Designing a nanobody against a TNase-like protein

The target is a TNase-like domain-containing protein from Rhodobacterales, and the sequence here may be just one domain of it.

Target sequence: MNWRGHAEIKPDSGVGSRETDGRVTHVRDGDTIEVGGRAIRLAALDCAETGTVAGDSATRRMKSLVGGKRVTCSLSGERSYDRWLGSCRLAGGRDIANILLGEGLCTRWR

Starting nanobody: QVKLQESGGGLVQPGESLTLSCAVSVRTLSSYRMGWYRQAPGKQREMVASIISPRHINYLDSVKGRFTVSRDNTKNTVKLQMNSLKPEDTAIYYCNAKYFGISGIEEYWGQGTQVTVSS

Predicted complex (target, then binder):
Amino acid sequence: MNWRGHAEIKPDSGVGSRETDGRVTHVRDGDTIEVGGRAIRLAALDCAETGTVAGDSATRRMKSLVGGKRVTCSLSGERSYDRWLGSCRLAGGRDIANILLGEGLCTRWR
Amino acid sequence: QVKLQESGGGLVQPGESLTLSCAVSVRTLSSYRMGWYRQAPGKQREMVASIISPRHINYLDSVKGRFTVSRDNTKNTVKLQMNSLKPEDTAIYYCNAKYFGISGIEEYWGQGTQVTVSS
């Protein structure tokens, strides 16, 4: 039996994290959304650039999936330019990045 | 109407290779996310590989390194090169096309082609 306990909280290793809930106010592209005006880069996703067929497909899917909806995000406390790194889930608990990965629209970031 | 036709299945020995091909009746193949799925007897259908662009390709972990998916948007074909085949790869293999439009998702399936790897 292999357990990965998610209920334990360990001291931060110099980078804080927290959950936040908010409405998606904008979809920049297939891996970057704005929640309450804050830009969040979904760390698990590597999507094609907007302006390519693949990138536009991923962006359209993200817009239809999350546009205007409330999401819950776990932010790492790290910033990349104007974006916070994190992961977000829909109200039903489904991880947004995993949805796009399962649909083959993007690849997992390494 | 989008139609998909698989070919290239057959009976092979362990360690051998097969190339599956999928002919797709569309005007613009590049607009579609293409994929290969398989279903073995008594098991659920599973995605084996997906390709939306040459740089955005996904593989099932158990086939990574052995299988290669590719697409030719000018010939409207998608191929699955299957190397180092194992008995556990025995299944019906299906070609799949998805289009993620503004107003909804369109999904299309081929009829499937049997791949049998003798044990």

The site combines helical target residues (V53, A54, S57, R60, R61 and L101 to E103) with loop residues (D46 to A48 and G104 to T107). The nanobody binder faces it with its three variable loops, CDR1, CDR2 and CDR3. Numbering runs sequentially along each chain rather than following an antibody scheme. All structures and outcomes here are predictions from a structural model, plausible but untested by experiment.

Each step alters the running best, initially the starting nanobody, and is compared with it. Changes always refer to binder residues.

In CDR1, binder R33 lies against target G104 and hydrogen-bonds to the backbone of target E103, while I102 in CDR3 grazes target R60. What do R33L and I102E do?

Result: The pair outperforms the starting design in silico and becomes the running best. Leucine gives up the hydrogen bond but stays against G104, and the glutamate settles against R60. A nonpolar side chain plausibly suits the exposed glycine, and an acid the positive arginine, though neither change is tested alone.

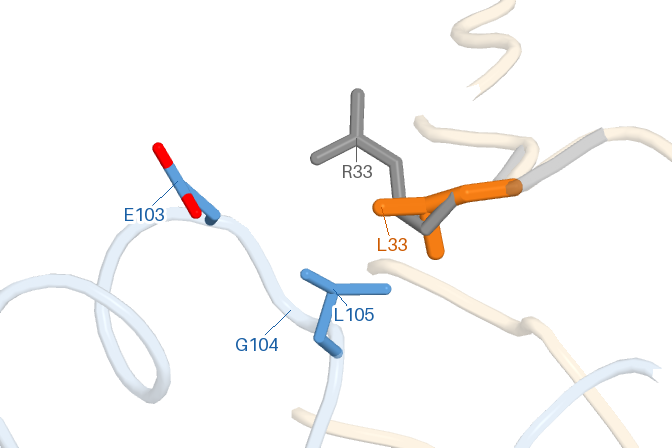
R33L near target E103, G104 and L105, with the old side chain gray, the new one orange and target residues blue. In every panel, a dashed line is a polar contact in that particular model; only those that persist from model to model count as bonds in the text.

Binder I57 in CDR2 brushes target T107, and binder G101 in CDR3 brushes target R60. How do I57T and G101I fare?

Result: This variant underperforms in silico and is dropped. The light contacts persist and the new isoleucine also reaches target S64, but binder F100 leaves target E103 and binder I105 leaves target R61. A branched residue in place of glycine may distort CDR3.

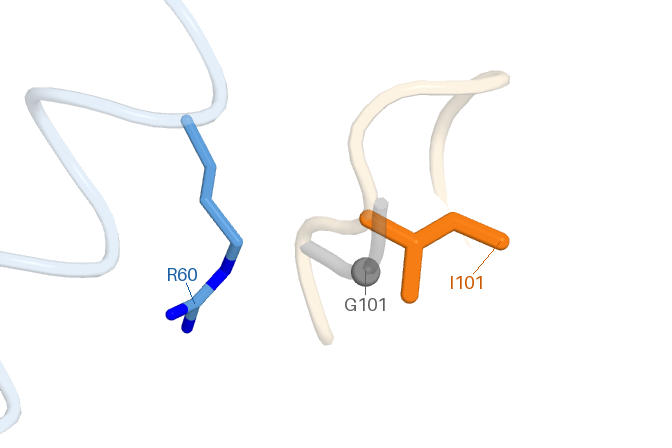
G101I beside target R60.

Binder S50 in CDR2 just reaches target G104, as binder G101 does target R60. What follows from S50G with G101Y?

Result: In silico it is roughly a tie, so the running best stays. The new glycine makes no lasting contact, and the tyrosine skims target R60 and S64. Binder E102 gains a salt bridge to target K63 and binder N58 a hydrogen bond to the target G104 backbone, while binder F100 loses target E103. Gains and losses may cancel.

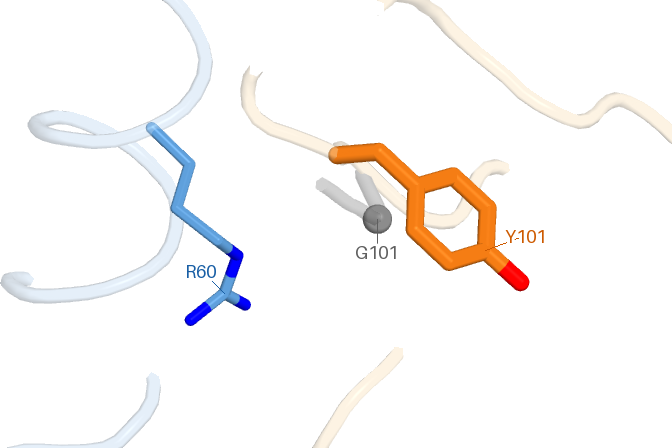
G101Y beside target R60.

Binder L33 rests on target G104, and I52 in CDR2 on target A54. What happens with L33T and I52Y?

Result: The design underperforms badly in silico, and the model cannot place it reliably. Threonine may be too short to replace leucine, or tyrosine too large for the space beside A54.

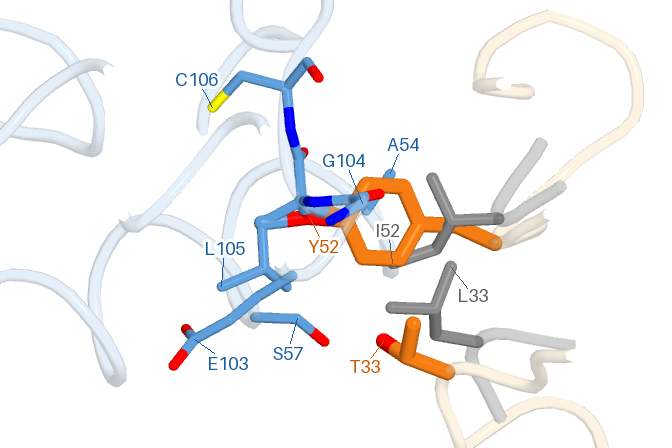
I52Y and L33T with target A54, S57 and E103 to C106.

With binder L33 still on target G104 and binder G101 at the edge of target R60, what about L33I and G101Y?

Result: It underperforms by a wide margin in silico. Isoleucine meets target L105 instead of G104, the tyrosine skims target R60 and S64, and binder I105 loses target R61. Since G101Y was tolerated alongside S50G, suspicion falls on L33I, whose branch sits closer to the backbone than leucine's.

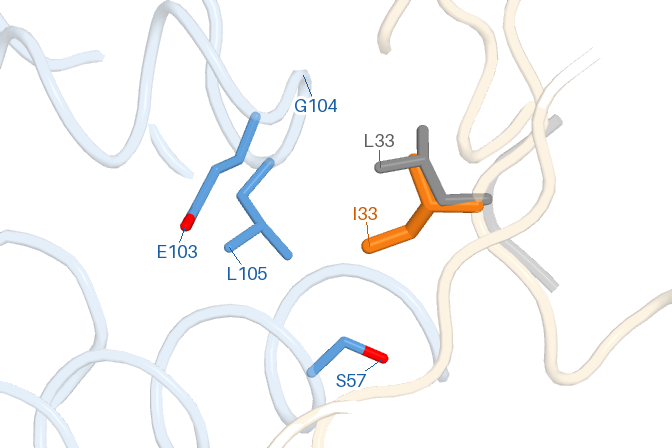
L33I with target S57, E103, G104 and L105.

N58 in the binder's CDR2 hydrogen-bonds to the backbone of target C106, and binder L33 covers target G104. How does N58Y combine with L33I?

Result: The variant heavily underperforms in silico, with no dependable binding arrangement. Tyrosine probably cannot reproduce the short amide's hydrogen bond, but L33I is already suspect, so the cause is unresolved.

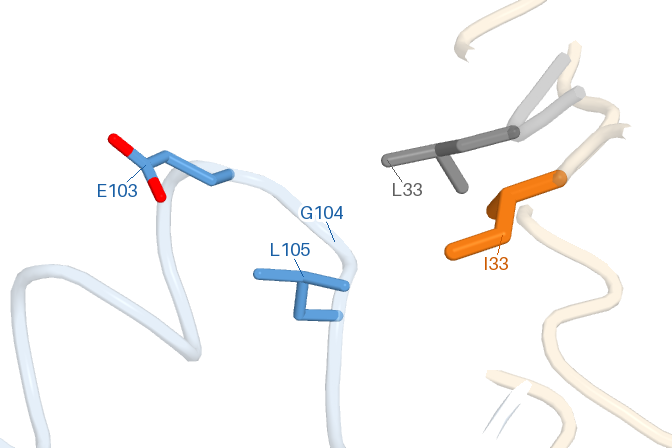
L33I with target E103, G104 and L105.

Binder S31 in CDR1 grazes target V53, and binder I52 sits against target A54. What comes of S31Y and I52L?

Result: Together they underperform severely in silico. The tyrosine still only grazes V53, while the leucine keeps A54 and adds target L105. These contacts do not explain the decline.

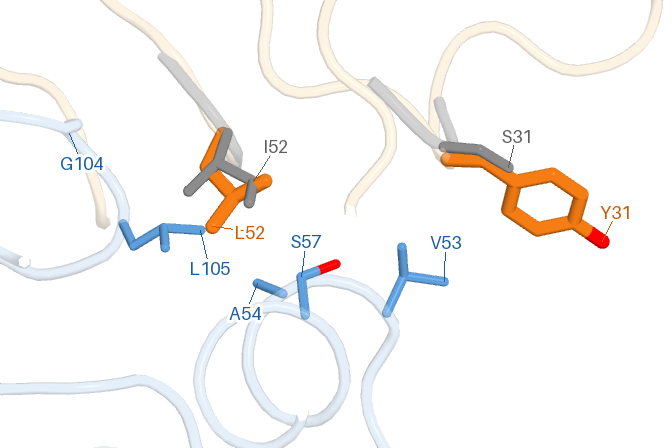
I52L and S31Y with target V53, A54, S57, G104 and L105.

In CDR3, binder F100 lies against target R61, E103 and L105, and its backbone hydrogen-bonds to target R60. Binder E107 has no lasting target contact. What do F100Y and E107D bring?

Result: This design outperforms the running best in silico and replaces it, carrying R33L and I102E along. Tyrosine keeps the R60 bond and the packing with R61 and L105, adds target S57, and hydrogen-bonds to E103. The aspartate stays clear of the target. The likely gain is a hydroxyl that satisfies a nearby acid while the ring stays packed, although E107D could contribute indirectly.

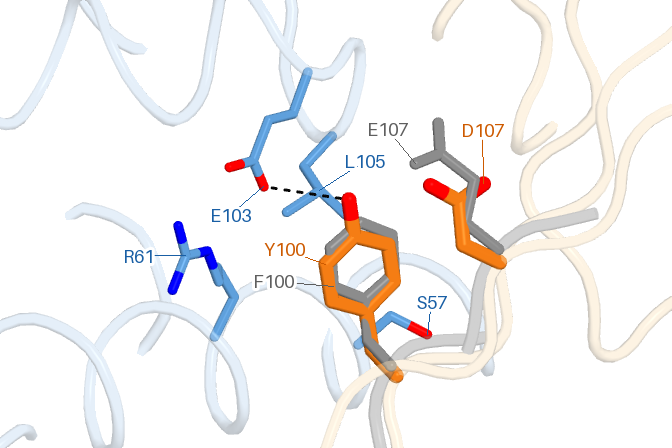
F100Y and E107D with target S57, R61, E103 and L105.

Binder I57 and G101 still make only glancing contact with target T107 and R60, respectively. How do I57L and G101I compare?

Result: They underperform sharply in silico. Both contacts remain slight, the isoleucine also brushes target S64, and binder N58 gains a bond to the target G104 backbone. The contacts offer no clear cause, though G101I has now appeared in two declines.

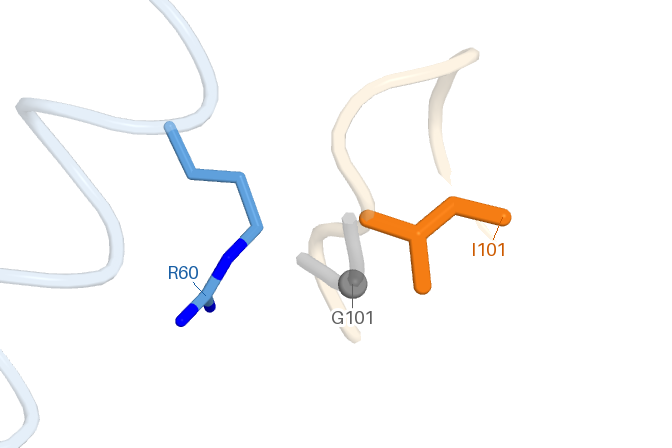
G101I next to target R60.

Binder L33 now lies across target G104 and L105, while binder N58 bonds to the target C106 backbone. What is the effect of L33D with N58Q?

Result: The model finds no convincing placement, and the design greatly underperforms in silico. Aspartate would put a charge on a nonpolar patch near the acidic target E103, and glutamine may overshoot the backbone that asparagine reaches.

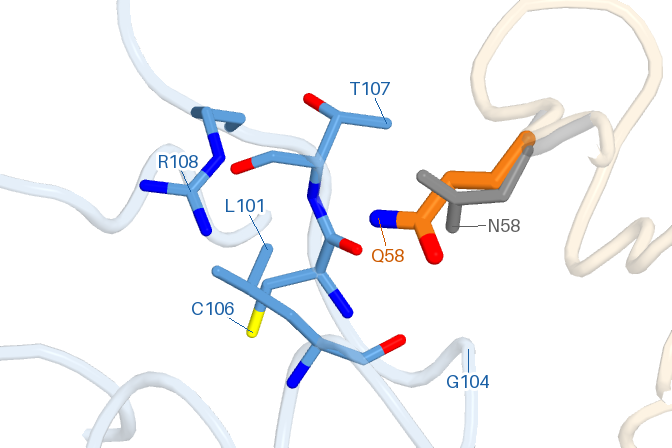
N58Q overlaid on the earlier design's pose, with target L101, G104, C106, T107 and R108.

Binder H56 in CDR2 hydrogen-bonds to the backbones of target D46 and A48 and nestles among target C47, A48, C106 and T107. With binder L33 on target G104 and L105, what do H56F and L33F do?

Result: In silico the pair underperforms by a long way. F56 keeps some packing but loses C47 and the hydrogen bonds, having no ring nitrogens. F33 shifts from G104 to target A54 and S57 while keeping L105. Binder I52 gains target V53, but binder N58 loses its bond to target C106. Extra nonpolar bulk appears a poor trade for backbone hydrogen bonds.

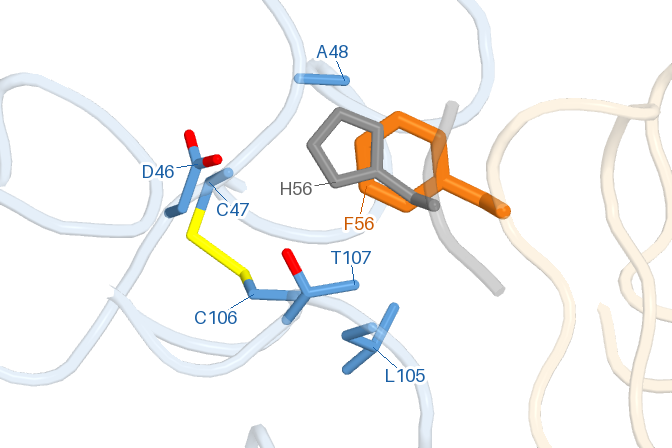
H56F with target D46 to A48 and L105 to T107.

Binder N58 bonds to the target C106 backbone, and binder E102 leans on target R60. Where do N58D and E102D lead?

Result: The variant strongly underperforms in silico and has no reliable docked position. Aspartate lacks asparagine's hydrogen-bond donor, and the shorter acid at 102 may reach R60 less easily. Either could matter.

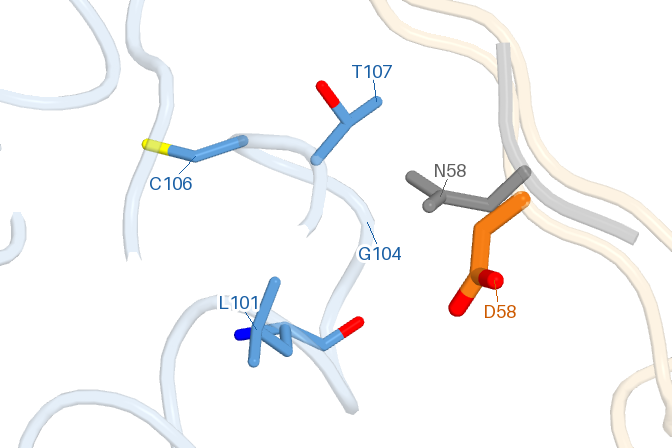
N58D with target L101, G104, C106 and T107.

Binder L33 covers target G104 and L105, and binder S50 lightly touches the same glycine. What about L33D with S50N?

Result: It underperforms drastically in silico, again without a trustworthy placement. Both designs containing L33D behave this way, which suggests that the patch disfavors an acid, though S50N may add crowding.

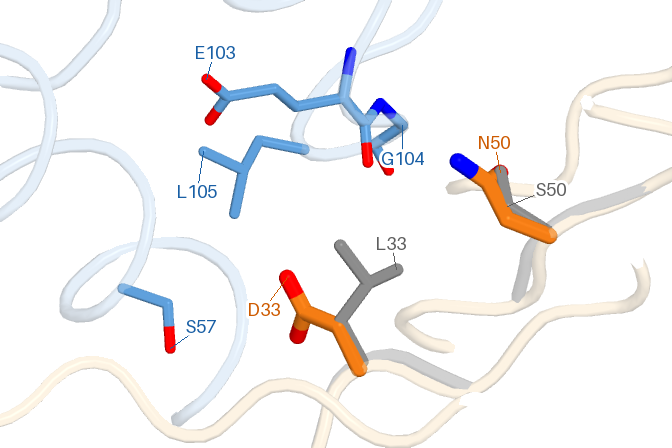
L33D and S50N overlaid on the earlier design's pose, with target S57, E103, G104 and L105.

Binder S50 skims target G104, while binder H56 bonds to the target D46 and A48 backbones and fits between the two loop segments. How do S50H and H56T fare?

Result: The combination underperforms steeply in silico. The new histidine presses against target E103 and G104 and bonds to their backbones, but T56 retains only target C106, and binder Y100 loses its hydrogen bond to E103. The new bonds apparently cannot replace the old ones.

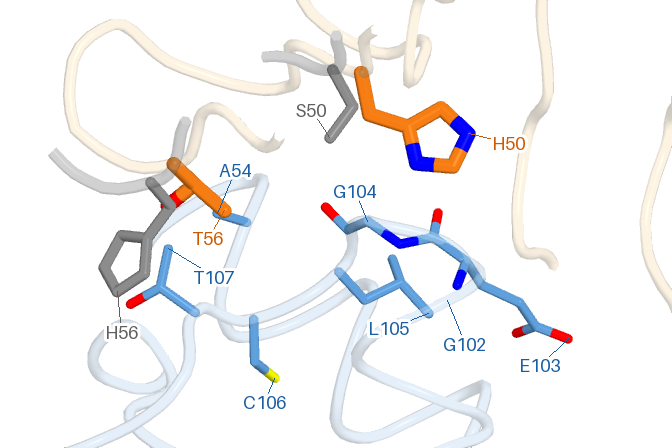
H56T and S50H with target A54 and G102 to T107.

Binder I57 brushes target T107, and its neighbor N58 bonds to the target C106 backbone. What happens with I57L and N58T?

Result: A large drop follows, the pair underperforming in silico. Leucine still brushes T107, while threonine merely skims target L101, G104 and C106. It may be too short to make the backbone bond.

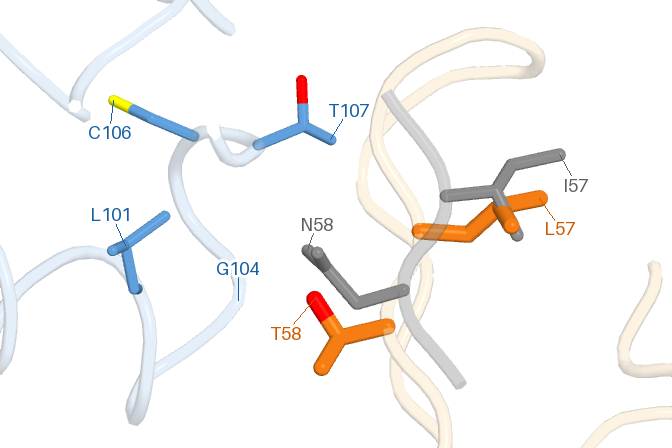
N58T and I57L with target L101, G104, C106 and T107.

In CDR3, binder I105 rests against target R61, and in CDR2, binder N58 bonds to the target C106 backbone. What do I105D and N58Y produce?

Result: This variant underperforms heavily in silico. The aspartate drifts off R61 despite its opposite charge, and the tyrosine only grazes target L101 and G104. Binder L33 loses target G104, and binder Y100 loses target S57 and its bond to target E103. Removing contacts in two loops seems to loosen the whole interface.

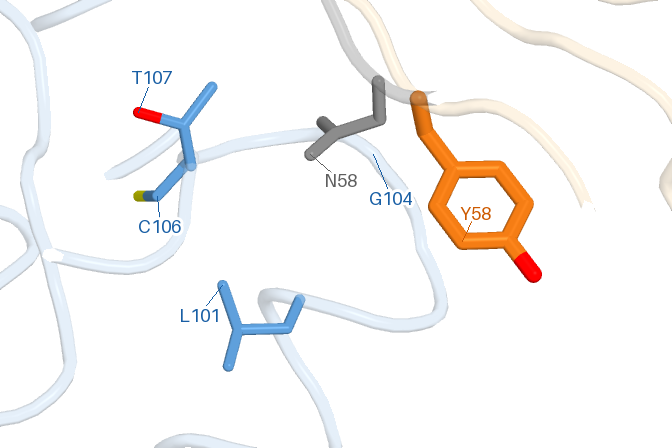
N58Y with target L101, G104, C106 and T107.

Binder I52 lies on target A54, and binder G101 just meets target R60. What is the outcome of I52T and G101L?

Result: In silico they underperform by a large margin. Both residues keep their partners, and binder S50 gains a bond to the target G104 backbone, but binder H56 loses its bond to target D46. A subtle shift of CDR2 is possible, though neither change is isolated.

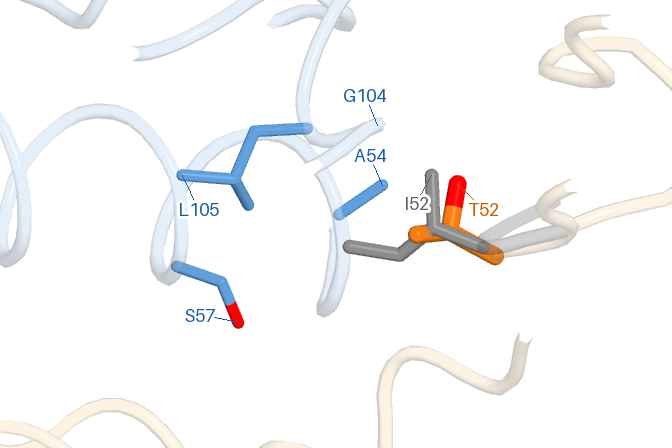
I52T with target A54, S57, G104 and L105.

Binder S31 and S50 lightly touch target V53 and G104, respectively. How do S31T and S50I turn out?

Result: The design greatly underperforms in silico. Threonine still grazes V53, while isoleucine moves onto G104 and binder L33 loses it. Binder I52, H56 and N58 pick up other contacts, but H56 loses target C47 and its bond to target D46. The larger residue at 50 may compete with L33 and displace CDR2.

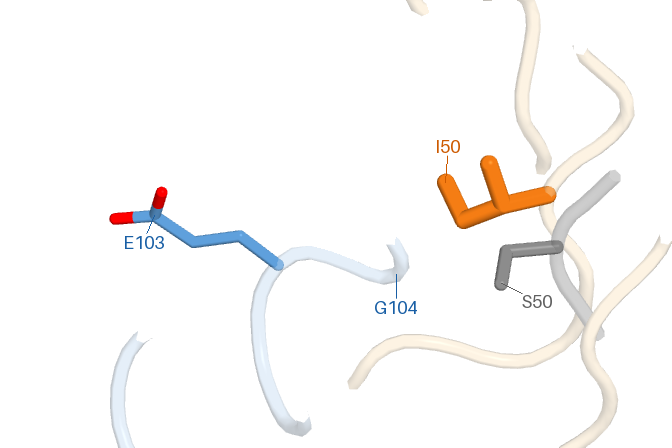
S50I with target E103 and G104.

The overall best is the design from step 8, carrying R33L, I102E, F100Y and E107D. It far outperforms the starting nanobody in silico, and its predicted interface is moderately confident.

Final nanobody: QVKLQESGGGLVQPGESLTLSCAVSVRTLSSYLMGWYRQAPGKQREMVASIISPRHINYLDSVKGRFTVSRDNTKNTVKLQMNSLKPEDTAIYYCNAKYYGESGIEDYWGQGTQVTVSS

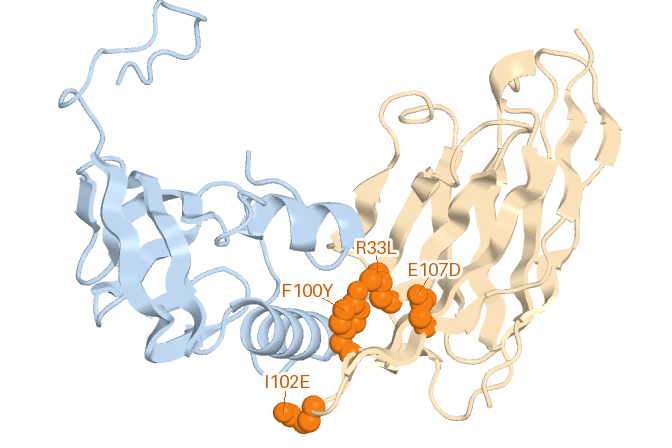
The final complex, with the target pale blue, the binder pale orange and the side chains that differ from the start as orange spheres.

What does this target want? Because the changes come in pairs, single-position preferences are inferences. The predictions favor leucine at binder 33 over target G104 and L105, and isoleucine at binder 52 against target A54. They favor polar side chains that reach exposed loop backbone: binder H56 for target D46 and A48, and binder N58 for target C106. In CDR3, they favor Y100 packing among target S57, R61 and L105 while hydrogen-bonding to target E103, with binder E102 beside target R60 and binder I105 against target R61. Binder framework residue M47 also rests on target E103.

The predictions argue against acidic, aromatic or beta-branched residues at binder 33, side chains larger than serine at 50, and branched aliphatic residues at 101. Above all, they favor preserving the backbone hydrogen bonds of binder H56 and N58, since no design that replaces either residue holds up, whatever contacts it gains elsewhere.